# Antibody variants against a Polyangium Big-1 domain-containing protein

Target sequence: MRSFLVYTLGFCLIPLAACSSGEVACTLIATVSVTVEVVDGTGAPVTDADLTYTVNGGPSKPCEQVFENSYDCGTEEAGDFVITANRDASTKTASVTVTADECHVIGQTLTMTID

Starting Fv, with heavy (HC) and light (LC) chains each numbered sequentially: VH: EVQLQESGPSLVKPSQTLSLTCSVTGDSVTSGYGSWIRKFPGNKLEYMGYINLSGGTGYHPSLKSRISITRDTSKNQHYLQLSSVTTEDTATYYCANKGLLYWGEGTLVTVSA VL: DIVLTQSPATLSVTPGDSVSLSCRASQSVSRYLHWYQQKSHESPRLLIKYASTLHSGIPSRFSGSGSGTDFTLSINSVETEDFGMYFCQQLIEPIATFGGGTKLEIK

Backbone model:
Amino acid sequence: MRSFLVYTLGFCLIPLAACSSGEVACTLIATVSVTVEVVDGTGAPVTDADLTYTVNGGPSKPCEQVFENSYDCGTEEAGDFVITANRDASTKTASVTVTADECHVIGQTLTMTID
Amino acid sequence: EVQLQESGPSLVKPSQTLSLTCSVTGDSVTSGYGSWIRKFPGNKLEYMGYINLSGGTGYHPSLKSRISITRDTSKNQHYLQLSSVTTEDTATYYCANKGLLYWGEGTLVTVSA
Amino acid sequence: DIVLTQSPATLSVTPGDSVSLSCRASQSVSRYLHWYQQKSHESPRLLIKYASTLHSGIPSRFSGSGSGTDFTLSINSVETEDFGMYFCQQLIEPIATFGGGTKLEIK
């Protein structure tokens, strides 16, 4: 739960509803591009998966397992993400587009299911 | 993996402009804030300024009249220019990416007549 | 500007001691505070990000705590490789500031 959007409860200089590109107070944080929670078919946490990602068809990079079944995939990277989860013989993919404002990427959250 | 390397002159004369290049591999110069930092003799660190995702810049107030940070996305580089240098600008200069998560190795710049 | 005050300026210890380093901000920085180690002739090494998150590859004897204005870096059982300078740095504003540093030295 560490690298949320700039507007999380931990910090926002102005209310999210009042934030605009012309008046947004930026921070020097490094925003996670995609946060992935991995579960099995019953919804139980999966902590032994190996996750990687690509951006715009580029090189495969590892996601960082931050806590139990939560992974951070990319930092301040924008573009078309493909997330690949591997667990034993199972492989699953998910796709998401990450955009940015004038300060940071707009982080995305995914849930991936793999048995 | 992300790697940053500073390059430029190691010796600059007073009143000249110091120009440094930060070359980035394994990441894009538009992914997060690009930054310049310097360490003075005596181990004091000073954040000089940034260039953000959209190309907007911000500078330390004491440097605002003589600093410029720019970038070239096609070369995946960002640049520092510091004009009208004095011997008090002698420092090790670092570039950084994604805020301050990734740092270059640093380059010592001596300002001397 | 946000001023970060580190104390003590110098901390002399024997390997095996446990220590705490303080960083105090002149105004709240929430959890937006990093800790760095810097040894002679090296780049700063990120230890703790966002007050309490251990950076990848950093030994678990390092930990961080605090929020708002008062922050602590703790080293449990100092090893000989831990001697050097330690800096805190706020990132709540795009123009960062650094503390003056704490020198950790052998007794």

All structures here are computed rather than measured, as are the binding changes, which express how a prediction model scores each variant's interface.

## Variant 1: LC Tyr50→Trp

The swap LC Tyr50→Trp, in CDR-L2, is inferior to the starting design by the score. The tyrosine rests against target Ile29 and hydrogen-bonds to the backbone of target Ala30. Tryptophan is bulkier and has no hydroxyl, so it may be unable to do both jobs, although its pose is too uncertain to show this. The starting sequence remains the working design.

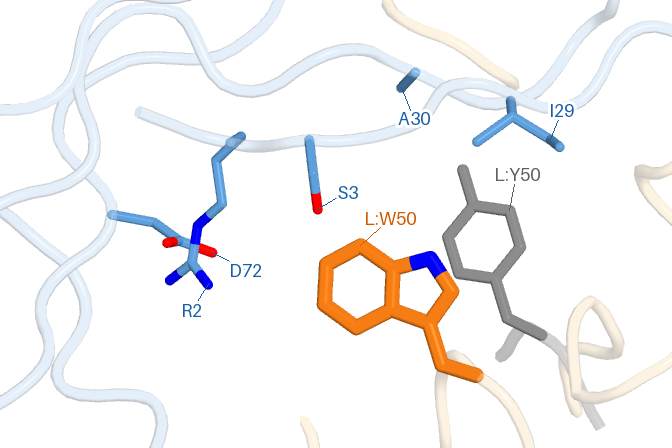
LC Tyr50→Trp with target Ile29 and Ala30, showing the old side chain in gray, the new one in orange and target residues in blue. The close-ups each come from a single predicted structure, whose polar contacts are dashed; the description keeps to bonds found in a majority of the models.

## Variant 2: LC Ile92→His

In CDR-L3, LC Ile92→His gives a variant that is inferior by the score. The isoleucine only grazes target Thr27, and the histidine variant has no reliable pose. So faint a contact does not explain the loss. Isoleucine is kept.

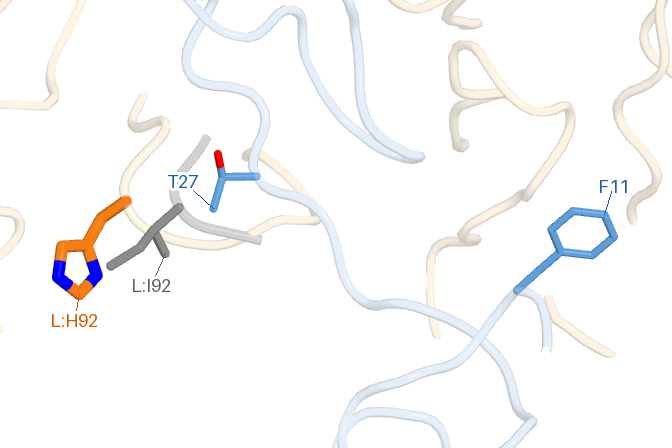
LC Ile92→His with target Phe11 and Thr27.

## Variant 3: HC Leu53→Asn

Replacing a CDR-H2 leucine, HC Leu53→Asn, proves inferior by the score. The leucine lies against target Cys103 and His104, while the variant cannot be placed with confidence. Asparagine is similar in size but polar, and burying an amide is costly without hydrogen-bond partners. This suggests that the spot prefers a nonpolar surface, and leucine stays.

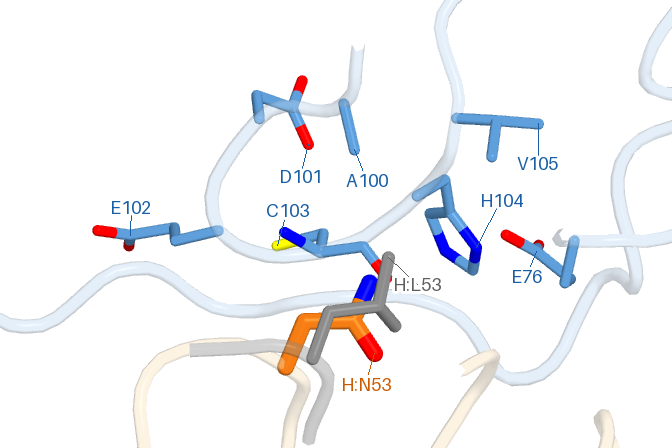
HC Leu53→Asn with target Glu102, Cys103 and His104.

## Variant 4: LC Pro94→Arg

By the score, LC Pro94→Arg is inferior to the working design. This CDR-L3 proline sits against target Cys26, and its ring also restricts the loop's backbone. A long, charged arginine could disturb either the fit or the loop shape, but no dependable pose emerges to tell these apart. The swap is dropped.

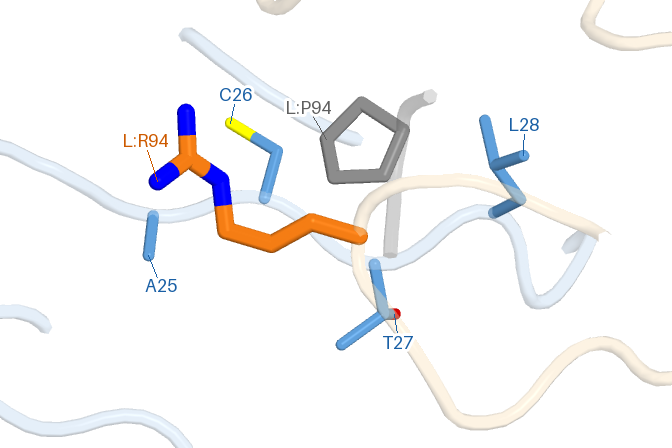
LC Pro94→Arg with target Ala25 through Leu28.

## Variant 5: HC Tyr33→Leu

The CDR-H1 swap HC Tyr33→Leu is superior by the score and becomes the working design. Tyrosine touches target Leu28, Cys103 and His104. Leucine instead nestles against the target's Cys26 and Cys103, and the whole pose shifts.

HC Tyr50 now leans on target Cys26 and hydrogen-bonds to its backbone, while HC Asn52 packs against target Glu102. In exchange, HC Leu53 leaves target His104, LC Tyr50 loses its bond to target Ala30, and LC Leu91 loses a backbone bond to target Leu28. The smaller side chain plausibly lets the heavy chain settle around Cys26, so the benefit may come through its neighbours.

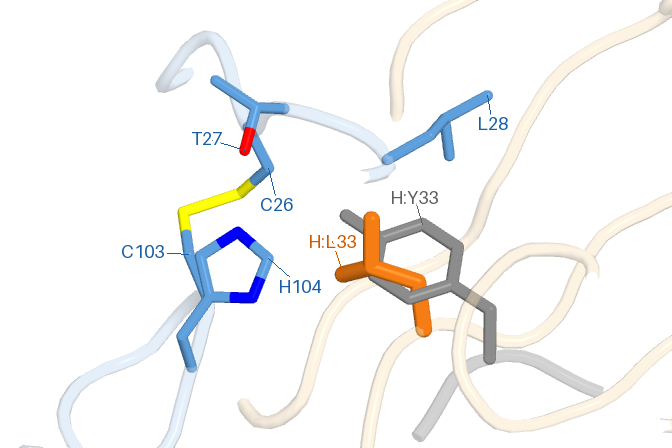
HC Tyr33→Leu with target Cys26, Leu28, Cys103 and His104.

## Variant 6: HC Leu33→Phe

With HC Leu33→Phe, the variant is far inferior by the score. Phenylalanine keeps the contacts with target Cys26 and Cys103 and adds Leu28. Several starting contacts also return: HC Asn52 bonds to the backbone of target Glu102, HC Ser54 touches that residue, and HC Leu53 meets target His104.

However, HC Tyr50 loses both its packing and its hydrogen bond at target Cys26, and HC Asn52 stops packing against Glu102. Both aromatic residues tried at position 33 lack this arrangement, which implicates the ring rather than tyrosine's hydroxyl. Leucine is retained.

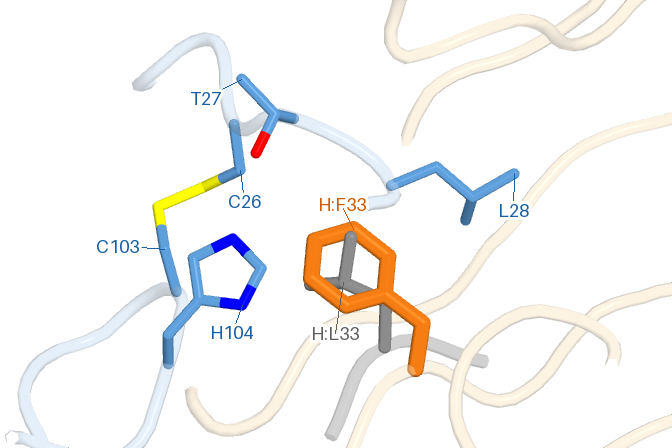
HC Leu33→Phe with target Cys26, Leu28 and Cys103.

## Variant 7: HC Asn52→Glu

HC Asn52→Glu, in CDR-H2, comes out far inferior by the score and is discarded. The neutral asparagine fits against target Cys26 and Glu102. Glutamate would bring extra length and a negative charge next to that acidic residue. Repulsion is a reasonable inference, though the variant yields no trustworthy pose.

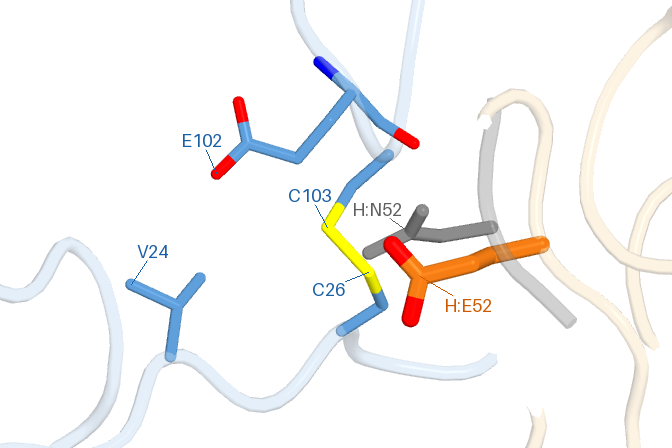
HC Asn52→Glu with target Cys26, Glu102 and Cys103.

## Variant 8: LC Leu91→Thr

The score places LC Leu91→Thr as far inferior to the working design. At this stage the CDR-L3 leucine only brushes target Ile29, and the threonine variant's placement is uncertain. That contact hardly accounts for so large a drop. A shorter, more polar side chain might weaken the nonpolar surface facing the target or the support for the loop. Leucine stays.

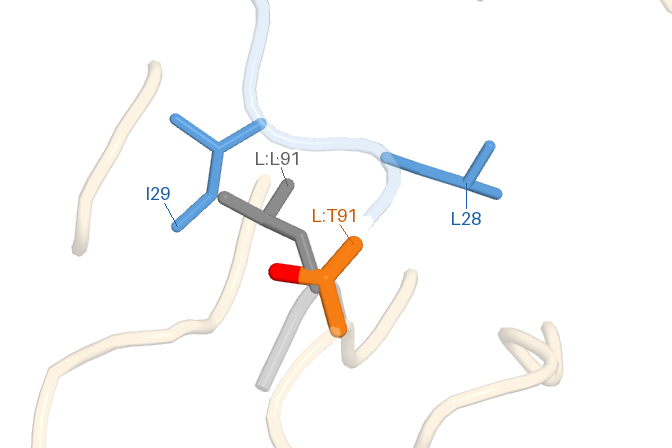
LC Leu91→Thr, laid onto the earlier design's pose, with target Leu28 and Ile29.

## Variant 9: HC Leu101→Ile

In CDR-H3, HC Leu101→Ile is level with the working design by the score. Leucine rests on target Thr75, whereas isoleucine makes only glancing contact with target Ala30. LC Tyr50 regains its bond to the Ala30 backbone, and HC Ser31 loses one to the backbone of target Glu76. Rearranging the same nonpolar bulk seems only to trade contacts, and the swap is not kept.

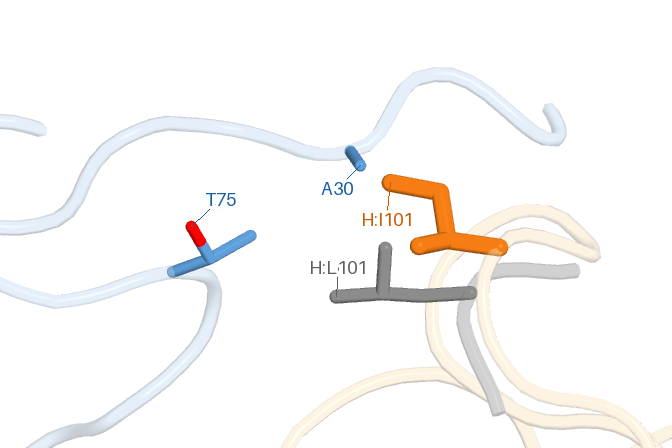
HC Leu101→Ile with target Ala30 and Thr75.

## Variant 10: HC Thr57→Lys

The CDR-H2 swap HC Thr57→Lys leaves the score essentially unchanged. Threonine just reaches target Glu23. Lysine could in principle pair with that acid, but it forms no lasting contact with the target. Exposed charges are well solvated by water, so proximity alone need not produce a salt bridge. Threonine remains.

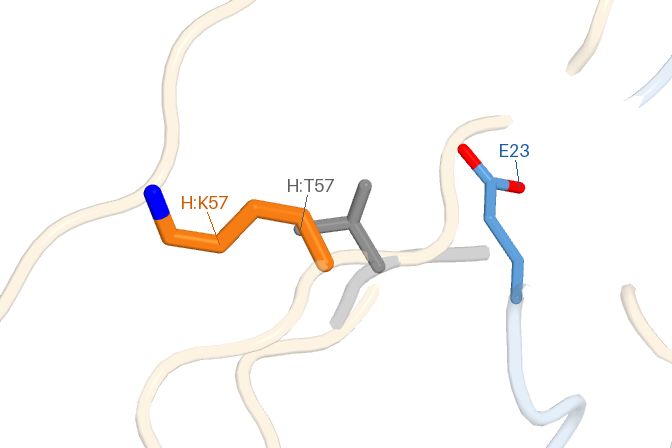
HC Thr57→Lys with target Glu23.

## Variant 11: HC Leu33→Arg

HC Leu33→Arg is far inferior by the score. Leucine's place against target Cys26 and Cys103 goes to a long, charged side chain, and the model finds no convincing pose. Taken with tyrosine and phenylalanine, this suggests that the site wants something both compact and nonpolar. The working design keeps leucine.

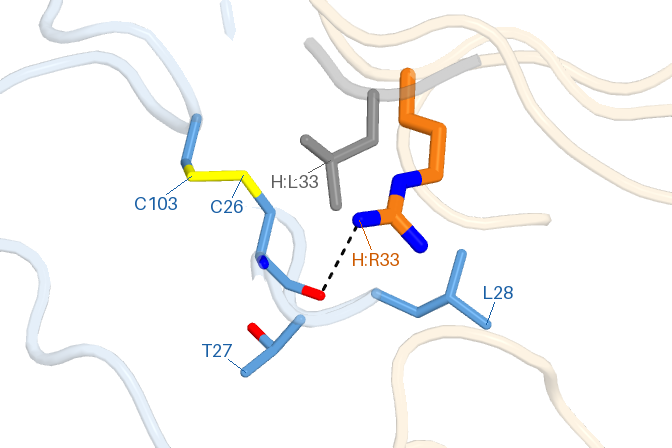
HC Leu33→Arg with target Cys26, Leu28 and Cys103.

## Variant 12: HC Thr57→Arg

By the score, HC Thr57→Arg is on a par with the working design. Threonine's faint touch on target Glu23 disappears, and arginine, like lysine, finds no steady partner on the target. Two basic residues giving the same result imply that this position contributes little to the interface. The swap is set aside.

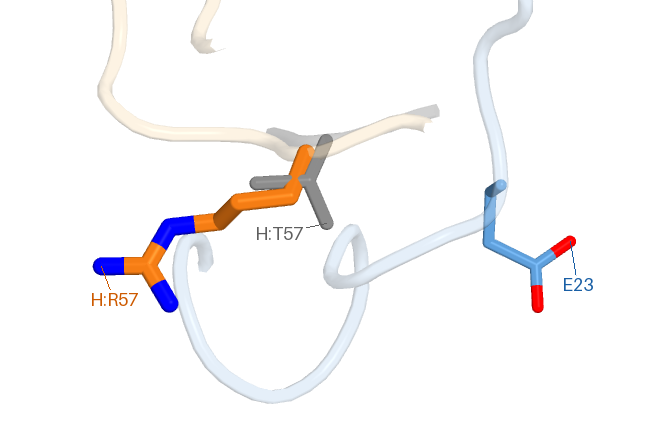
HC Thr57→Arg with target Glu23.

## Variant 13: HC Gly58→Tyr

One position further along CDR-H2, HC Gly58→Tyr is superior by the score. Glycine has no side chain and makes no persistent contact with the target, whereas the tyrosine lies against target Ala25. Alanine's small methyl group leaves room for a ring, which probably extends the interface beside the contacts at Cys26. Tyr58 joins HC Leu33 in the working design.

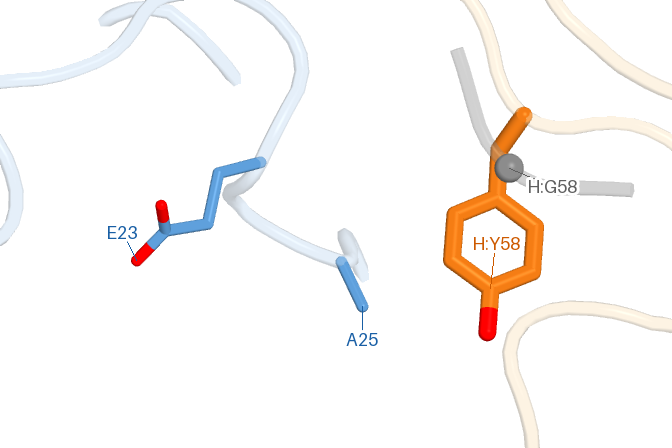
HC Gly58→Tyr with target Glu23 and Ala25.

## Variant 14: LC Tyr50→Trp

On this background, LC Tyr50→Trp is inferior by the score. In the working design's present model, the tyrosine touches target Ile29 and again bonds to the backbone of target Ala30. Tryptophan keeps the Ile29 contact but loses the bond.

The surroundings also rearrange. HC Leu100 gains a backbone bond to target Leu28, HC Leu101 meets Ala30, and LC His34 meets Ile29. Meanwhile, LC Tyr32 and LC Leu91 come off Ile29, and HC Tyr58 comes off target Ala25. The larger ring apparently displaces useful contacts. Tyrosine, preferred on both backgrounds, stays.

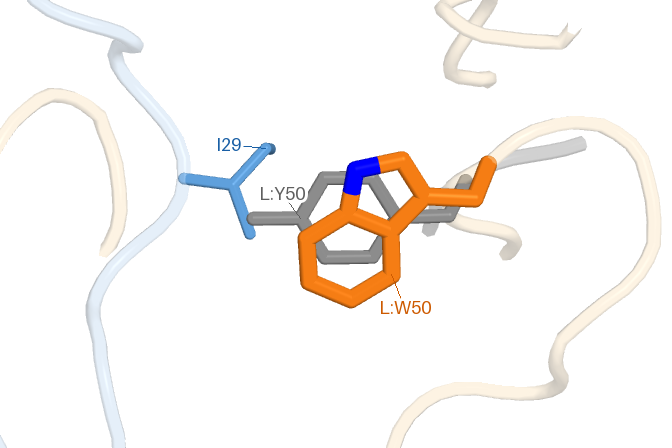
LC Tyr50→Trp with target Ile29, showing the old binder laid onto the new pose.

## Variant 15: HC Ser31→Asn

For HC Ser31→Asn, in CDR-H1, the score is about the same. Serine hydrogen-bonds to the backbone of target Glu76, while asparagine instead rests against target Glu76 and Glu77. Either small polar residue seems acceptable beside this acidic loop, and the bond appears replaceable. Serine is left in place.

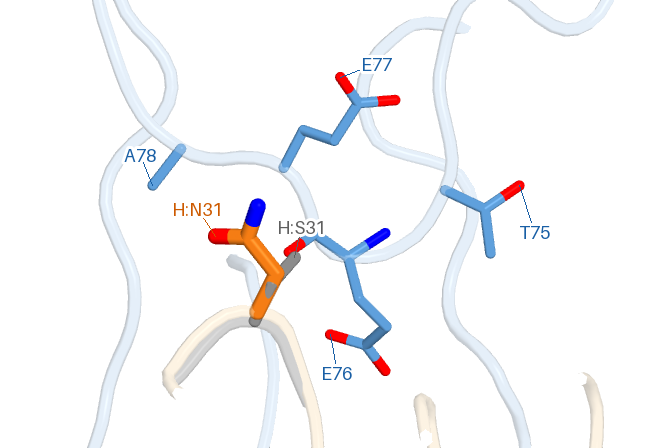
HC Ser31→Asn with target Glu76 and Glu77.

## Variant 16: HC Leu101→Trp

The variant carrying HC Leu101→Trp is superior by the score and takes over as the working design. Leucine now only skims target Ala30 and Thr75, whereas tryptophan packs against both. Its broad indole ring probably fills a space that neither leucine nor isoleucine can span.

HC Leu53 also recovers its contact with target His104. The score improves even though HC Ser31 loses its bond to target Glu76, HC Lys98 moves off that residue, and LC Tyr32 leaves target Ile29.

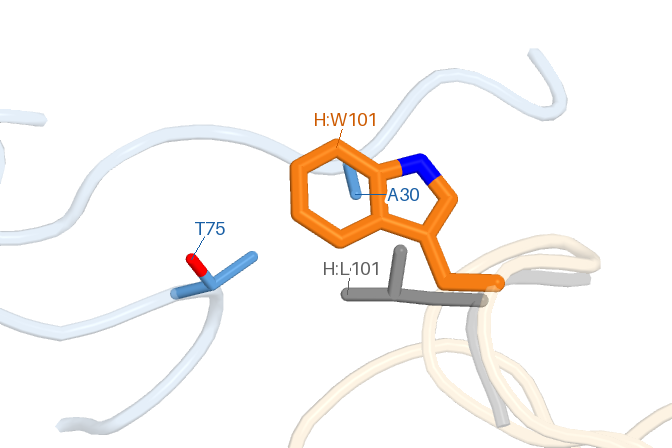
HC Leu101→Trp with target Ala30 and Thr75.

## Variant 17: HC Ser54→Lys

In CDR-H2, HC Ser54→Lys ties roughly with the working design by the score. Both side chains lie against target Glu102, and lysine forms no salt bridge in the model. As at HC position 57, a positive charge near an acid brings no predicted gain. Serine is kept.

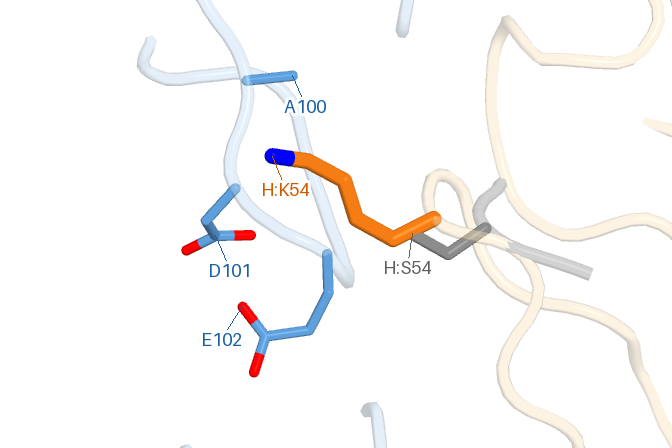
HC Ser54→Lys with target Ala100, Asp101 and Glu102.

## Variant 18: LC Glu93→Ser

The CDR-L3 swap LC Glu93→Ser makes no appreciable difference by the score. Both residues make only marginal contact with target Leu28, although HC Ser31 regains its bond to the backbone of target Glu76. The charge at position 93 seems to matter little, and the swap is not carried forward.

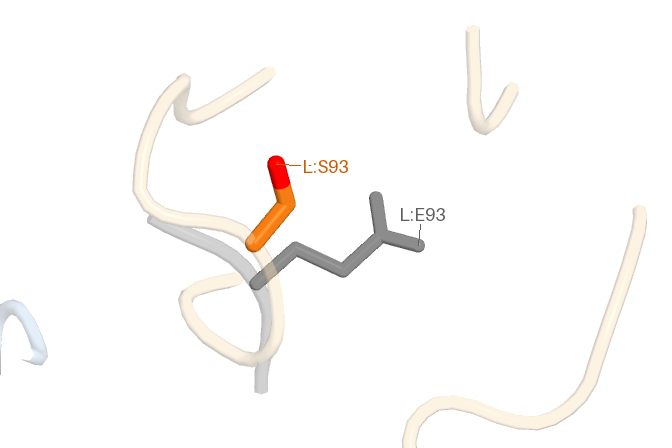
LC Glu93→Ser, with no target residue close enough to be drawn.

## The resulting design

The best design carries HC Tyr33→Leu + HC Gly58→Tyr + HC Leu101→Trp, with the light chain unchanged. It is far superior to the start by the score, though its predicted interface is only moderately confident.

Final sequence: VH: EVQLQESGPSLVKPSQTLSLTCSVTGDSVTSGLGSWIRKFPGNKLEYMGYINLSGGTYYHPSLKSRISITRDTSKNQHYLQLSSVTTEDTATYYCANKGLWYWGEGTLVTVSA VL: DIVLTQSPATLSVTPGDSVSLSCRASQSVSRYLHWYQQKSHESPRLLIKYASTLHSGIPSRFSGSGSGTDFTLSINSVETEDFGMYFCQQLIEPIATFGGGTKLEIK

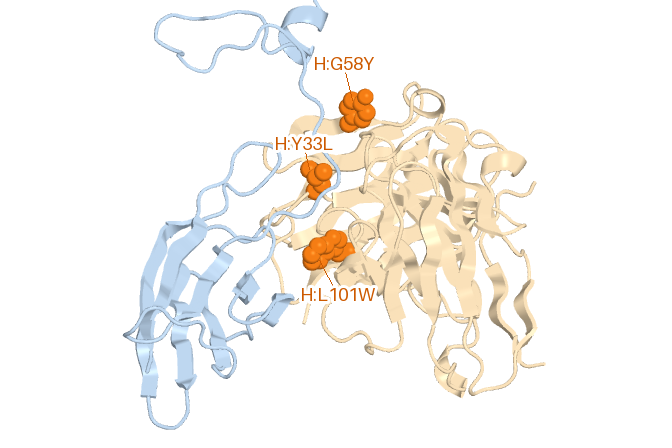
The whole final complex, with the target in pale blue, the binder in pale orange and side chains that differ from the start as orange spheres.

## What this target wants from a binder

The predictions favor a binder that covers the target's largely nonpolar loop from Ala25 to Ala30, together with Thr75 and Glu102 to His104. At the centre they favor a compact aliphatic residue at HC position 33. In the final model, this leucine touches target Cys26 and Leu28, and HC Tyr50 packs on both while bonding to the Cys26 backbone. Large rings are favored where there is room: HC Tyr58 against target Ala25, and HC Trp101 across target Ala30 and Thr75, where HC Lys98 also bonds to the backbone.

Along target Glu102 to His104, the predictions favor neutral HC Asn52 and nonpolar HC Leu53. On the light chain they favor Tyr50 at target Ile29 and Ala30, Leu91 at target Leu28 and Ile29, and Pro94, which ends up against target Ala25. LC Ile92 is also preferred to histidine, for reasons the contacts leave open.

The predictions argue against aromatic rings or arginine at HC 33, glutamate at HC 52, asparagine at HC 53, tryptophan at LC 50, threonine at LC 91 and arginine at LC 94. HC positions 31, 54 and 57 and LC position 93 tolerate the swaps tried, but positive charges added near the target's acids bring no computed benefit. What the predictions favor most is an uncharged side chain sized to the space available.